The surface this binder covered is largely greasy: a helical stretch rich in leucine, alanine and valine, edged by arginines and flanked by loops bearing aromatic and aliphatic side chains. It belongs to a type 11 methyltransferase from Hyphomicrobiales.

The target sequence: MAKAGEPRPGAGLWHRLGRQLARPQGRAGALAGHLMAWVNRRPNALAIAALEVRPDDHVLEIGFGPGDGLAMLARQAGLGLIHGIDGSPAMLAQASRRNAQAIAEGRMRLATGDMRRLPFPDASFDKVLGVNVAYFFDPDGAAVAEIHRVLRPGGRVALYVTDRATMAGWPFADPRTHVTYDWADLKHLIAGGGFEPARVMIRALDLPLGVKGLIATARR

The starting design, an 85-residue minibinder: DEDEYELIKELFDIFDVDIDDKDLIKAFYKLFKYMENGDDLTVFGITFSDKKELLKYIVDKAEKNYPNNKGLFFLLKLLAIAVSD

Modelled complex:
Amino acid sequence: MAKAGEPRPGAGLWHRLGRQLARPQGRAGALAGHLMAWVNRRPNALAIAALEVRPDDHVLEIGFGPGDGLAMLARQAGLGLIHGIDGSPAMLAQASRRNAQAIAEGRMRLATGDMRRLPFPDASFDKVLGVNVAYFFDPDGAAVAEIHRVLRPGGRVALYVTDRATMAGWPFADPRTHVTYDWADLKHLIAGGGFEPARVMIRALDLPLGVKGLIATARR
Amino acid sequence: DEDEYELIKELFDIFDVDIDDKDLIKAFYKLFKYMENGDDLTVFGITFSDKKELLKYIVDKAEKNYPNNKGLFFLLKLLAIAVSD
């Protein structure tokens, strides 16, 4: 935990924690990795469903982690092209192994990169997906503004987060290291990036054990 | 089983769960093996009807015996998401 008065760690903290859990050492590390894959299945599936991906869509996932969401996208956008950007070289390696066939076939391209400055031209994508990544967005809105920039007119973004109330009990969900969101804050984040507030929809999800998630969608 | 115990204890260490409760550990092990391989959900002579029922059993035990263990409840929240499929 950072000392009082120190700057909050940047967007890379979640990636460091994810690398520890996703790069298994021994049998327990492998089991932790399987748990994280299981944990992400439902958030990925729900957020992807909210995107309404078509077979010929060009799709970007930001913060793709171990690559489970990328694999789901590859099955749905089989005639399109999938790009992924993550800040972690360890995640890039893991996601590339998981998605080796789609990459070899030229249907998927993954890279490390900065979400505040996406290495793509304006209006490159029909759909953008982000699952468990918004905790690391700066308050200035740069990441959402980049999402808006790279979406084609009429294109759609879907972001999933576990809500603030659920995260408040988590050991690493310190406000110094993670930005957390309730419904209103998530809507404000997206609108602040250039999406019209009336076109920003937030859907609350009730999961077991009082876990609550939020899926935000918006069209450019 | 000694291998089962050590596996879950090591997992607990990764998640900062400082608990040495053999019944809890066995229940966790059984849930993970079911989720991994589709094994039966029989533990303590009880056959649970699905993974959510076994998770409920684990949560009830944790709330009764370890209500203030943050690492344990973090792990349980992740499992709740995982079994909601």
């Amino acid at each position: 935990m950072a000392k009082a008065g120190e700057p909050r760690p940047g967007a890379g903290l979640w990636h460091r924690l994810g690398r520890q859990l996703a790069r298994p050492q021994g049998r327990a590390g492998a089991l932790a990795g399987h748990l994280m894959a299981w944990v992400n299945r439902r958030p990925n599936a729900l957020a992807i469903a909210a995107l309404e991906v078509r077979p010929d869509d060009h799709v970007l996932e930001i913060g793709f982690g171990p690559g489970d969401g990328l694999a789901m996208l590859a099955r749905q956008a089989g005639l399109g092209l999938i790009h992924g950007i993550d800040g972690s070289p360890a995640m890039l390696a893991q996601a590339s192994r998981r998605n080796a066939q789609a990459i070899a076939e030229g249907r998927m391209r993954l890279a490390t990169g900065d979400m505040r400055r996406l290495p793509f031209p304006d209006a490159s994508f029909d759909k953008v997906l982000g699952v468990n990544v918004a905790y690391f967005f700066d308050p200035d809105g740069a990441a959402v503004a980049e999402i808006h920039r790279v979406l084609r007119p009429g294109g759609r973004v879907a972001l999933y987060v576990t809500d603030r109330a659920t995260m408040a009990g988590w050991p690493f969900a310190d406000p110094r290291t993670h930005v957390t969101y309730d419904w209103a804050d998530l809507k404000h984040l997206i609108a602040g990036g250039g999406f019209e507030p009336a076109r920003v929809m937030i859907r609350a999800l009730d999961l077991p054990l009082g876990v609550k998630g939020l899926i935000a969608t918006a069209r450019r | 089983d000694e291998d089962e115990y050590e596996l879950i204890k090591e997992l607990f260490d990764i998640f900062d769960v400082d608990i040495d409760d053999k019944d809890l550990i066995k229940a966790f092990y059984k849930l993970f093996k079911y989720m991994e391989n589709g094994d039966d959900l029989t533990v303590f002579g009880i056959t649970f009807s699905d993974k959510k029922e076994l998770l409920k059993y684990i949560v009830d035990k944790a709330e009764k015996n370890y209500p203030n263990n943050k690492g344990l409840f973090f792990l349980l929240k992740l499992l709740a998401i995982a079994v909601s499929d």

Every structure and binding effect here was computed, not measured. At the outset, binder helices 1 and 2 lay against the helical stretch, while helix 4 reached from there to the loops. Each round made replacements in the best design so far, and only improvements were carried forward.

Round 1 tried K77V+A80V in helix 4. Lys77 hydrogen-bonded to the backbone of target Thr166 and leaned on Trp170, while Ala80 touched target Leu209. Relative to the start, the pair greatly weakened the predicted association. No reliable pose emerged; the missing hydrogen bond or valine's poor fit in helices could be responsible.

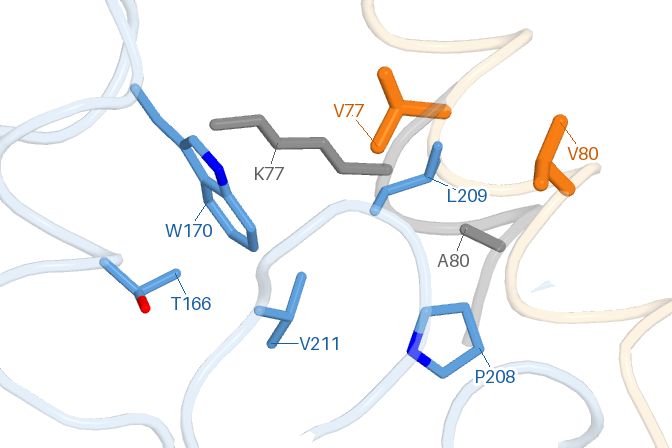
K77V+A80V near target Thr166, Trp170 and Leu209, with old side chains gray, new ones orange and target residues blue. Only one of the repeated predictions is pictured each time, with dashes for its possible hydrogen bonds; only those that persist from model to model count as bonds in the text.

Round 2 paired L55V+L76R. Leu55, in helix 3, grazed target Leu209, and Leu76, in helix 4, had no steady partner. Modelled binding moved neither up nor down. Neither new side chain held a target contact, suggesting that both sat at the margin.

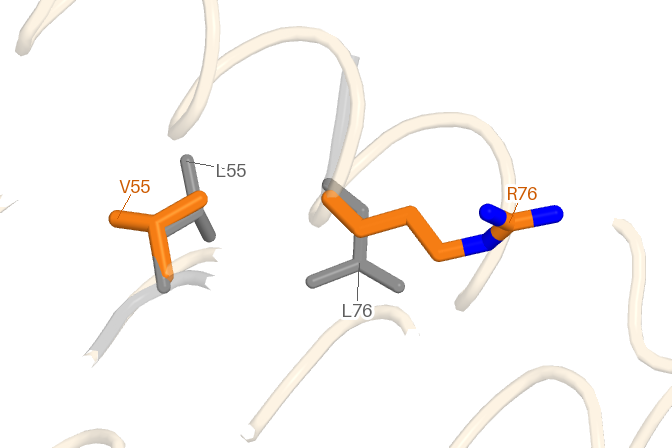
L55V+L76R, with the old binder laid onto the new pose and no target residue near enough to draw.

Round 3 examined K77L alone, again replacing the lysine that met target Thr166 and Trp170. Predicted binding was diminished, and the binder's placement became uncertain. Leucine suits helices but its side chain cannot hydrogen-bond, so lysine's polar tip probably mattered.

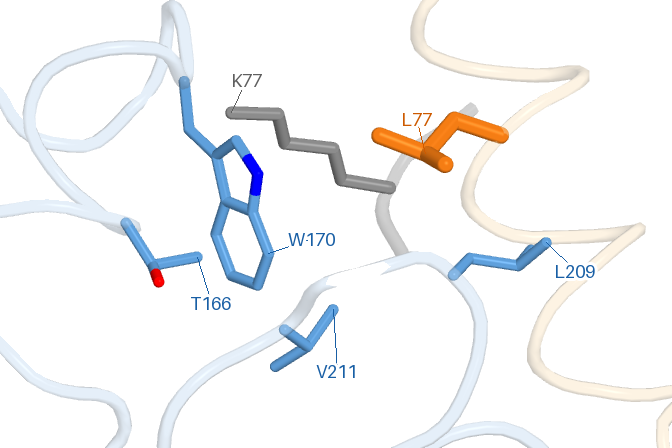
K77L beside target Thr166, Trp170, Leu209 and Val211.

Round 4 made F32I+L79V. Phe32, in helix 2, covered target Leu31, Leu35 and Trp38, and Leu79, in helix 4, met target Leu35. The variant's computed binding was on par with the start. Ile32 kept only Leu31 and Val79 just brushed Leu35, so the ring's wider reach seemed dispensable.

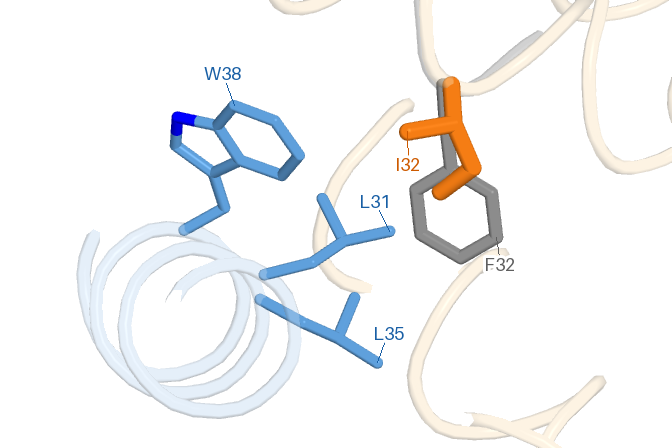
F32I beside target Leu31, Leu35 and Trp38.

Round 5, F32V+L55A, shrank that same ring along with the leucine skimming target Leu209. Its predicted binding was judged worse, with no dependable pose. Since Ile32 and Val55 had been tolerated, further trimming may have removed too much hydrophobic bulk at either site.

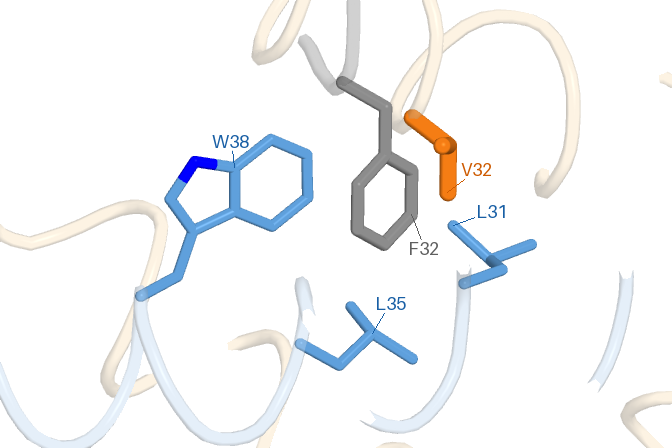
F32V beside target Leu31, Leu35 and Trp38.

Round 6 combined L11I+L55V. Leu11, in helix 1, rested on target Leu31 and Ala32, and Leu55 lay near target Leu209. The modelled interface was plausibly less stable, and its geometry was unresolved. L55V had been tolerated earlier, so suspicion fell on isoleucine's branching close to the backbone, though it was never tested alone.

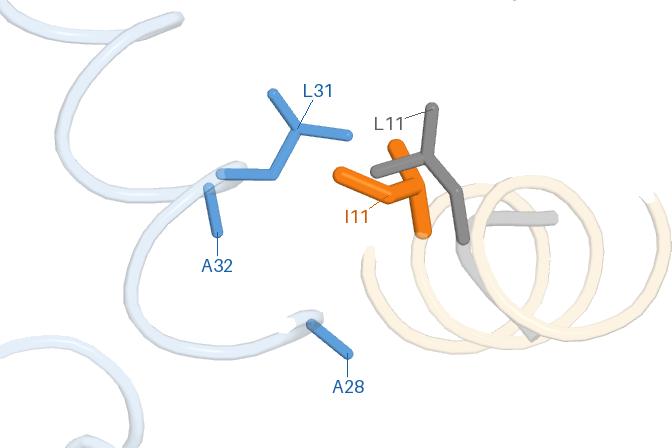
L11I beside target Ala28, Leu31 and Ala32.

Round 7 made K70L+L78H in helix 4. Lys70 had no lasting target contact, whereas Leu78 pressed on target Val39. The pair sharply weakened the predicted association and left no trustworthy pose. Burying a polar histidine against valine was a likely cost.

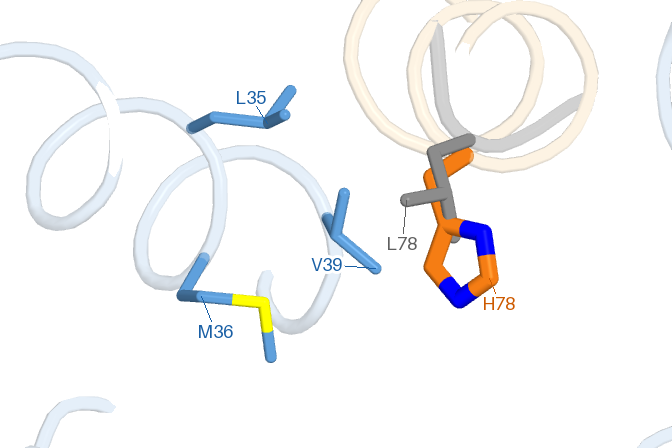
L78H beside target Leu35, Met36 and Val39.

Round 8 tried L75F, at a helix 4 leucine that scarcely reached target Leu35. Per the model, binding moved steeply upward, making this the best design so far. Phe75 settled onto Leu35, probably filling space that leucine had left open. Binder Ile14 and Phe15 also gained target Ala32 and Met36, respectively, although binder Phe32 let go of Leu35 and Trp38.

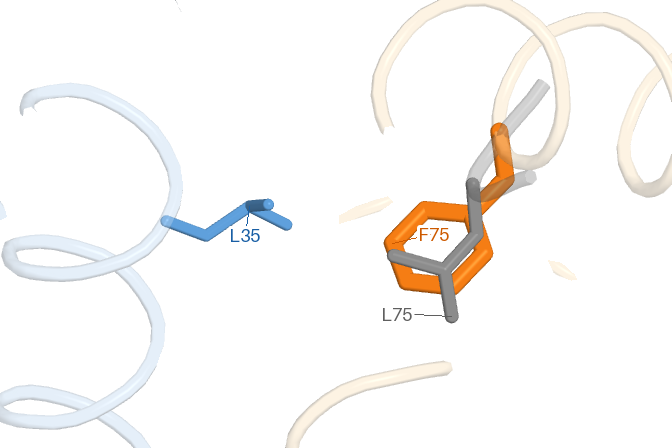
L75F beside target Leu35.

Round 9 examined I8S+F32S on this new background. Ile8, in helix 1, brushed target Leu31, and Phe32 sat against it. Predicted binding was greatly diminished, with no clear placement. Two small polar serines presumably stripped hydrophobic packing from the interface or the binder's own core.

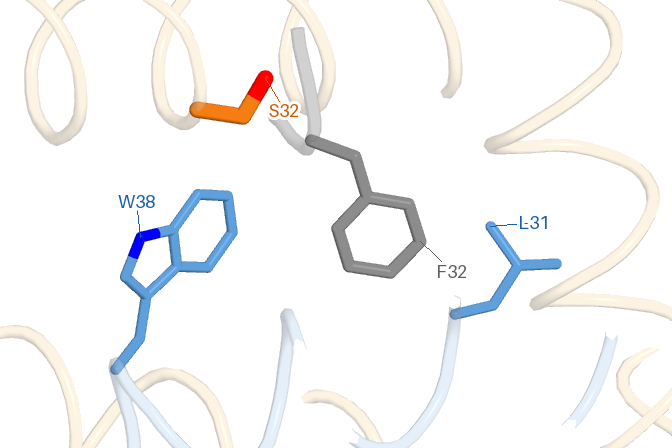
F32S beside target Leu31 and Trp38.

Round 10, F75N+L78M, replaced the residues resting on target Leu35 and Val39. The variant's computed binding was far weaker than that of the best design so far. No pose could be trusted, but given round 8, trading the ring for polar asparagine was the likelier cause.

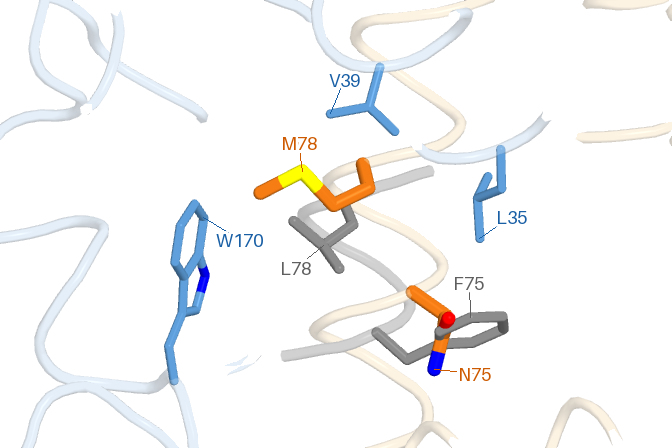
F75N+L78M beside target Leu35, Val39 and Trp170.

Round 11 tried L76E, where the leucine now grazed target Leu209. Its predicted binding was judged far worse. Glu76 found no steady partner, and elsewhere the salt bridge from binder Asp16 to target Arg16 vanished. Arginine had been tolerated here, hinting at a problem with negative charge, but the local contacts did not explain the drop.

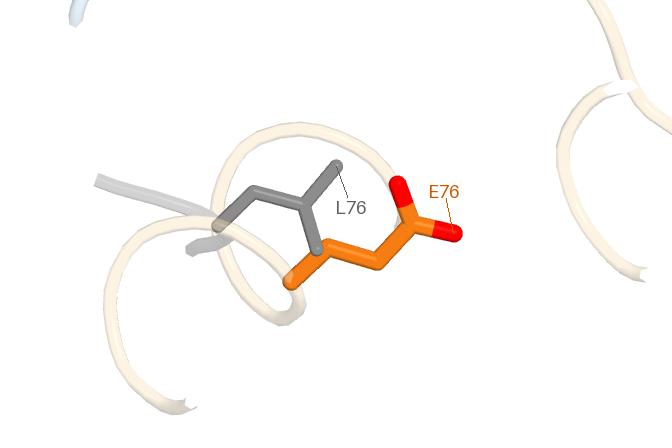
L76E, with no target residue near enough to draw.

Round 12 made L7E+N69D. Leu7, in helix 1, lay across target Arg27, Ala28 and Leu31, while the binder's loop residue Asn69 held no contact. The modelled interface was plausibly less stable. Glu7 formed a salt bridge with Arg27 but gave up Ala28 and Leu31, and the charge pair may not have repaid that lost packing.

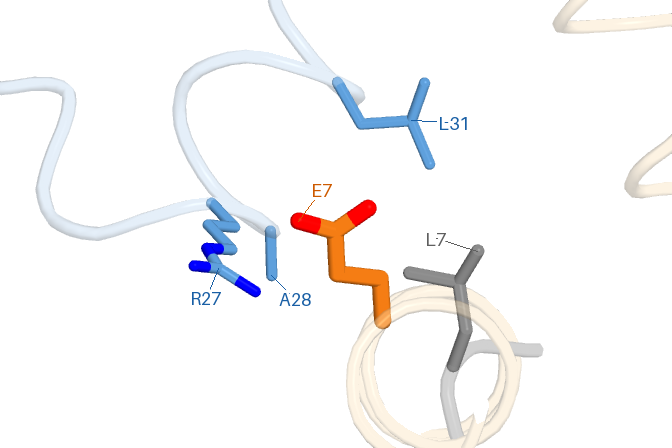
L7E beside target Arg27, Ala28 and Leu31.

Round 13 paired M35W+K70Q. Binder Met35, in helix 2, touched target Trp38, and Lys70 now skimmed target Pro171. Relative to the best design so far, the pair weakened the predicted association. Trp35 reached target Leu35 as well as Trp38, and Gln70 held nothing. Binder Glu36 lost its hold on target His34 and Trp38, perhaps crowded by its larger neighbor.

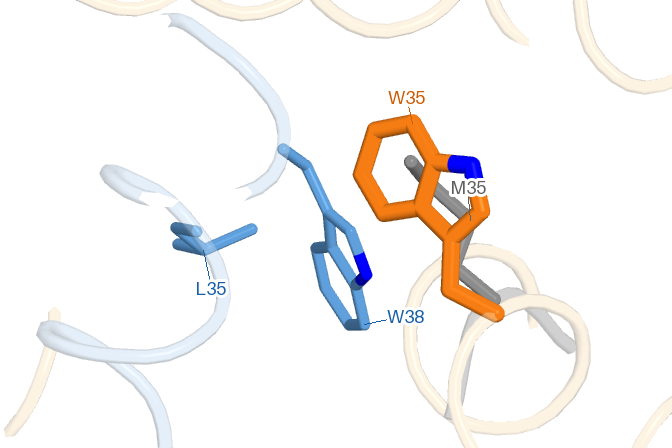
M35W beside target Leu35 and Trp38.

Round 14 combined I8Y+M35L+K77P. Ile8 lightly touched target Leu31, Met35 met target Trp38, and Lys77 now lay on target Val211. Modelled binding moved far downward, without a credible pose. Proline disrupts helices, making it the natural suspect among the three.

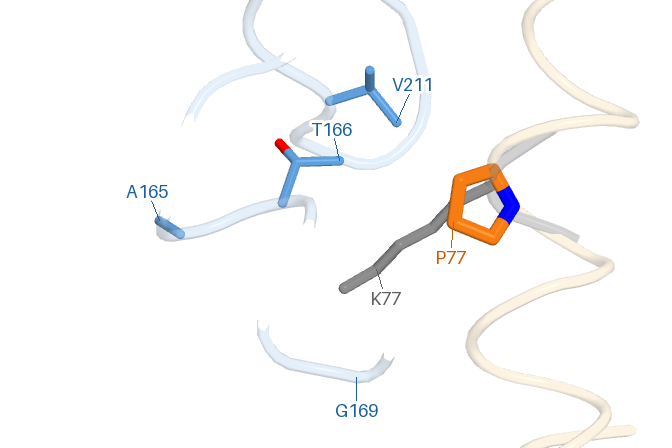
K77P laid onto the earlier design's pose, near target Ala165, Thr166, Gly169 and Val211.

Round 15 examined D13S+K77Q. Asp13, in helix 1, barely reached target Arg16, and Lys77 rested on target Val211. Predicted binding was enhanced, and both replacements joined L75F. Ser13 remained marginal, while Gln77 kept Val211 and hydrogen-bonded to target Trp170 and the backbone of Leu209. An amide can both donate and accept hydrogen bonds, which probably suited these loops, although its effect was not isolated.

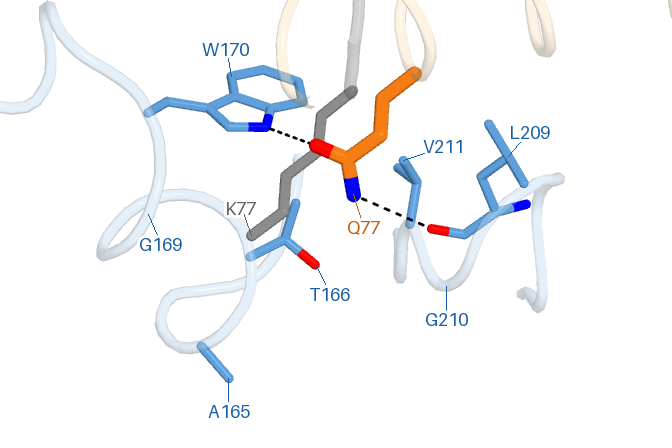
K77Q among target Thr166, Trp170, Leu209 and Val211.

Round 16 made E36K+G71N. Glu36, in helix 2, hydrogen-bonded to target His34 and touched Leu31 and Trp38, while Gly71, in helix 4, had no partner. The variant's expected binding was on par with the best design so far. Lys36 lay against His34 and Trp38 without the hydrogen bond, and Asn71 reached target Pro171, so gains and losses may have cancelled.

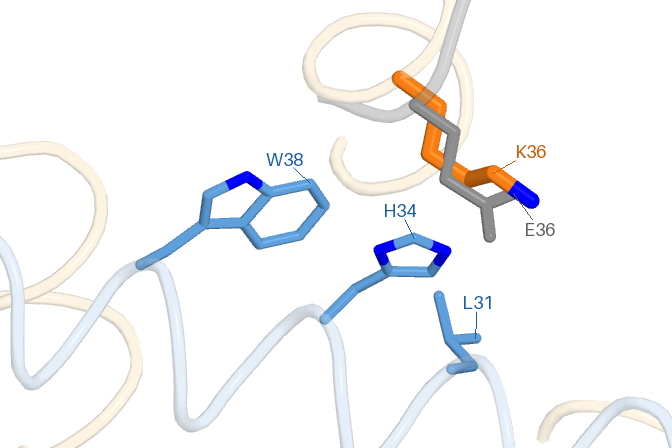
E36K beside target Leu31, His34 and Trp38.

Round 17 tried L11M+F32W+L78R. Leu11 touched target Leu31 and Ala32, Phe32 touched Leu31 too, and Leu78 covered target Val39. Its predicted binding was judged far worse. Met11 kept the same partners and Trp32 spread onto target His34, Leu35 and Trp38, but Arg78 left Val39 for target Trp170 and Phe172. A charge at that greasy site may have hurt, as may the loss of binder Glu36's hydrogen bond.

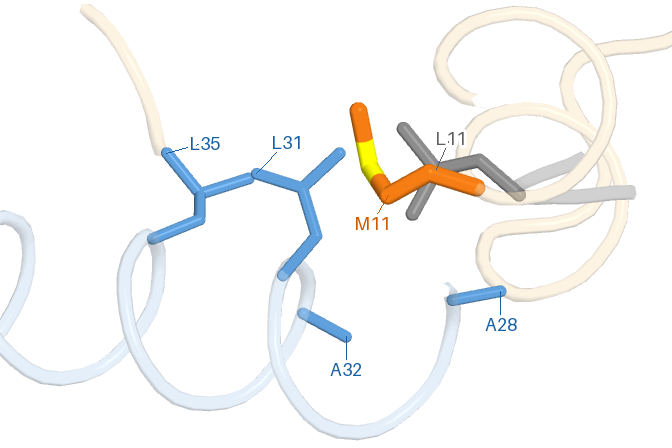
L11M beside target Ala28, Leu31, Ala32 and Leu35.

Round 18 combined D16G+F28V+A62G. Asp16, in a binder loop, formed a salt bridge with target Arg16, while Phe28 in helix 2 and Ala62 in helix 3 had no steady target contact. The modelled interface was plausibly more stable, and all three were kept. Gly16 only grazed target Leu13 and the other two stayed off the interface, yet binder Phe32 regained target Leu35 and Trp38. The helices may have resettled, though no single replacement could be credited.

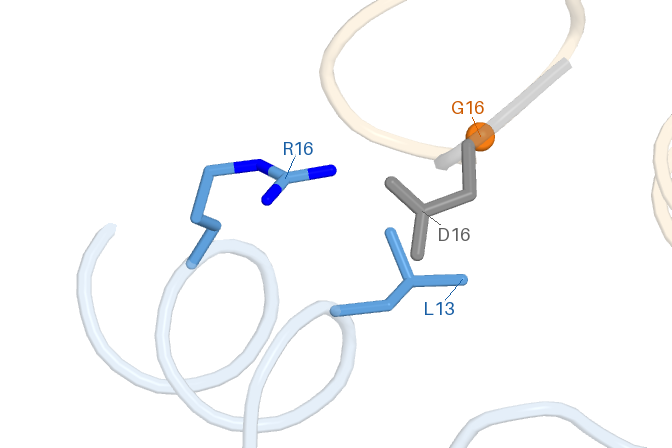
D16G near target Leu13 and Arg16.

The best design overall carried D13S+D16G+F28V+A62G+L75F+K77Q. It was predicted to bind far better than the start, with a confidently modelled interface.

Its sequence: DEDEYELIKELFSIFGVDIDDKDLIKAVYKLFKYMENGDDLTVFGITFSDKKELLKYIVDKGEKNYPNNKGLFFFLQLLAIAVSD

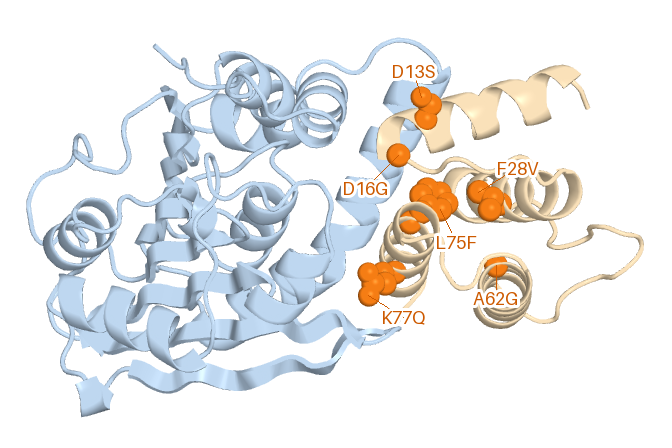
The final complex, with the target pale blue, the binder pale orange and side chains that differ from the start as orange spheres.

For this target, the predictions favor a broad hydrophobic face with a few well-placed hydrogen bonds. Binder Leu7, Leu11, Ile14 and Phe15 covered the patch around target Ala28, Leu31 and Ala32, while binder Phe32, Met35 and Glu36 gathered around target Trp38. Position 32 appeared to need a sizeable hydrophobic residue, with isoleucine also tolerated. In helix 4, the predictions favor phenylalanine at 75 against target Leu35, leucine at 78 against target Val39, and a hydrogen-bonding side chain such as glutamine at 77, between target Trp170 and Leu209. Binder Phe74 and Ile81 added packing but were never varied.

The predictions argue against polar or charged residues at binder positions 7, 32, 75 and 78, against glutamate at 76, and against aliphatic residues or proline at 77, though many of these were tried only in combination. Bulk alone was no guide either: variants with tryptophan at 32 or 35 reached more of the target from those positions and were still predicted to bind worse.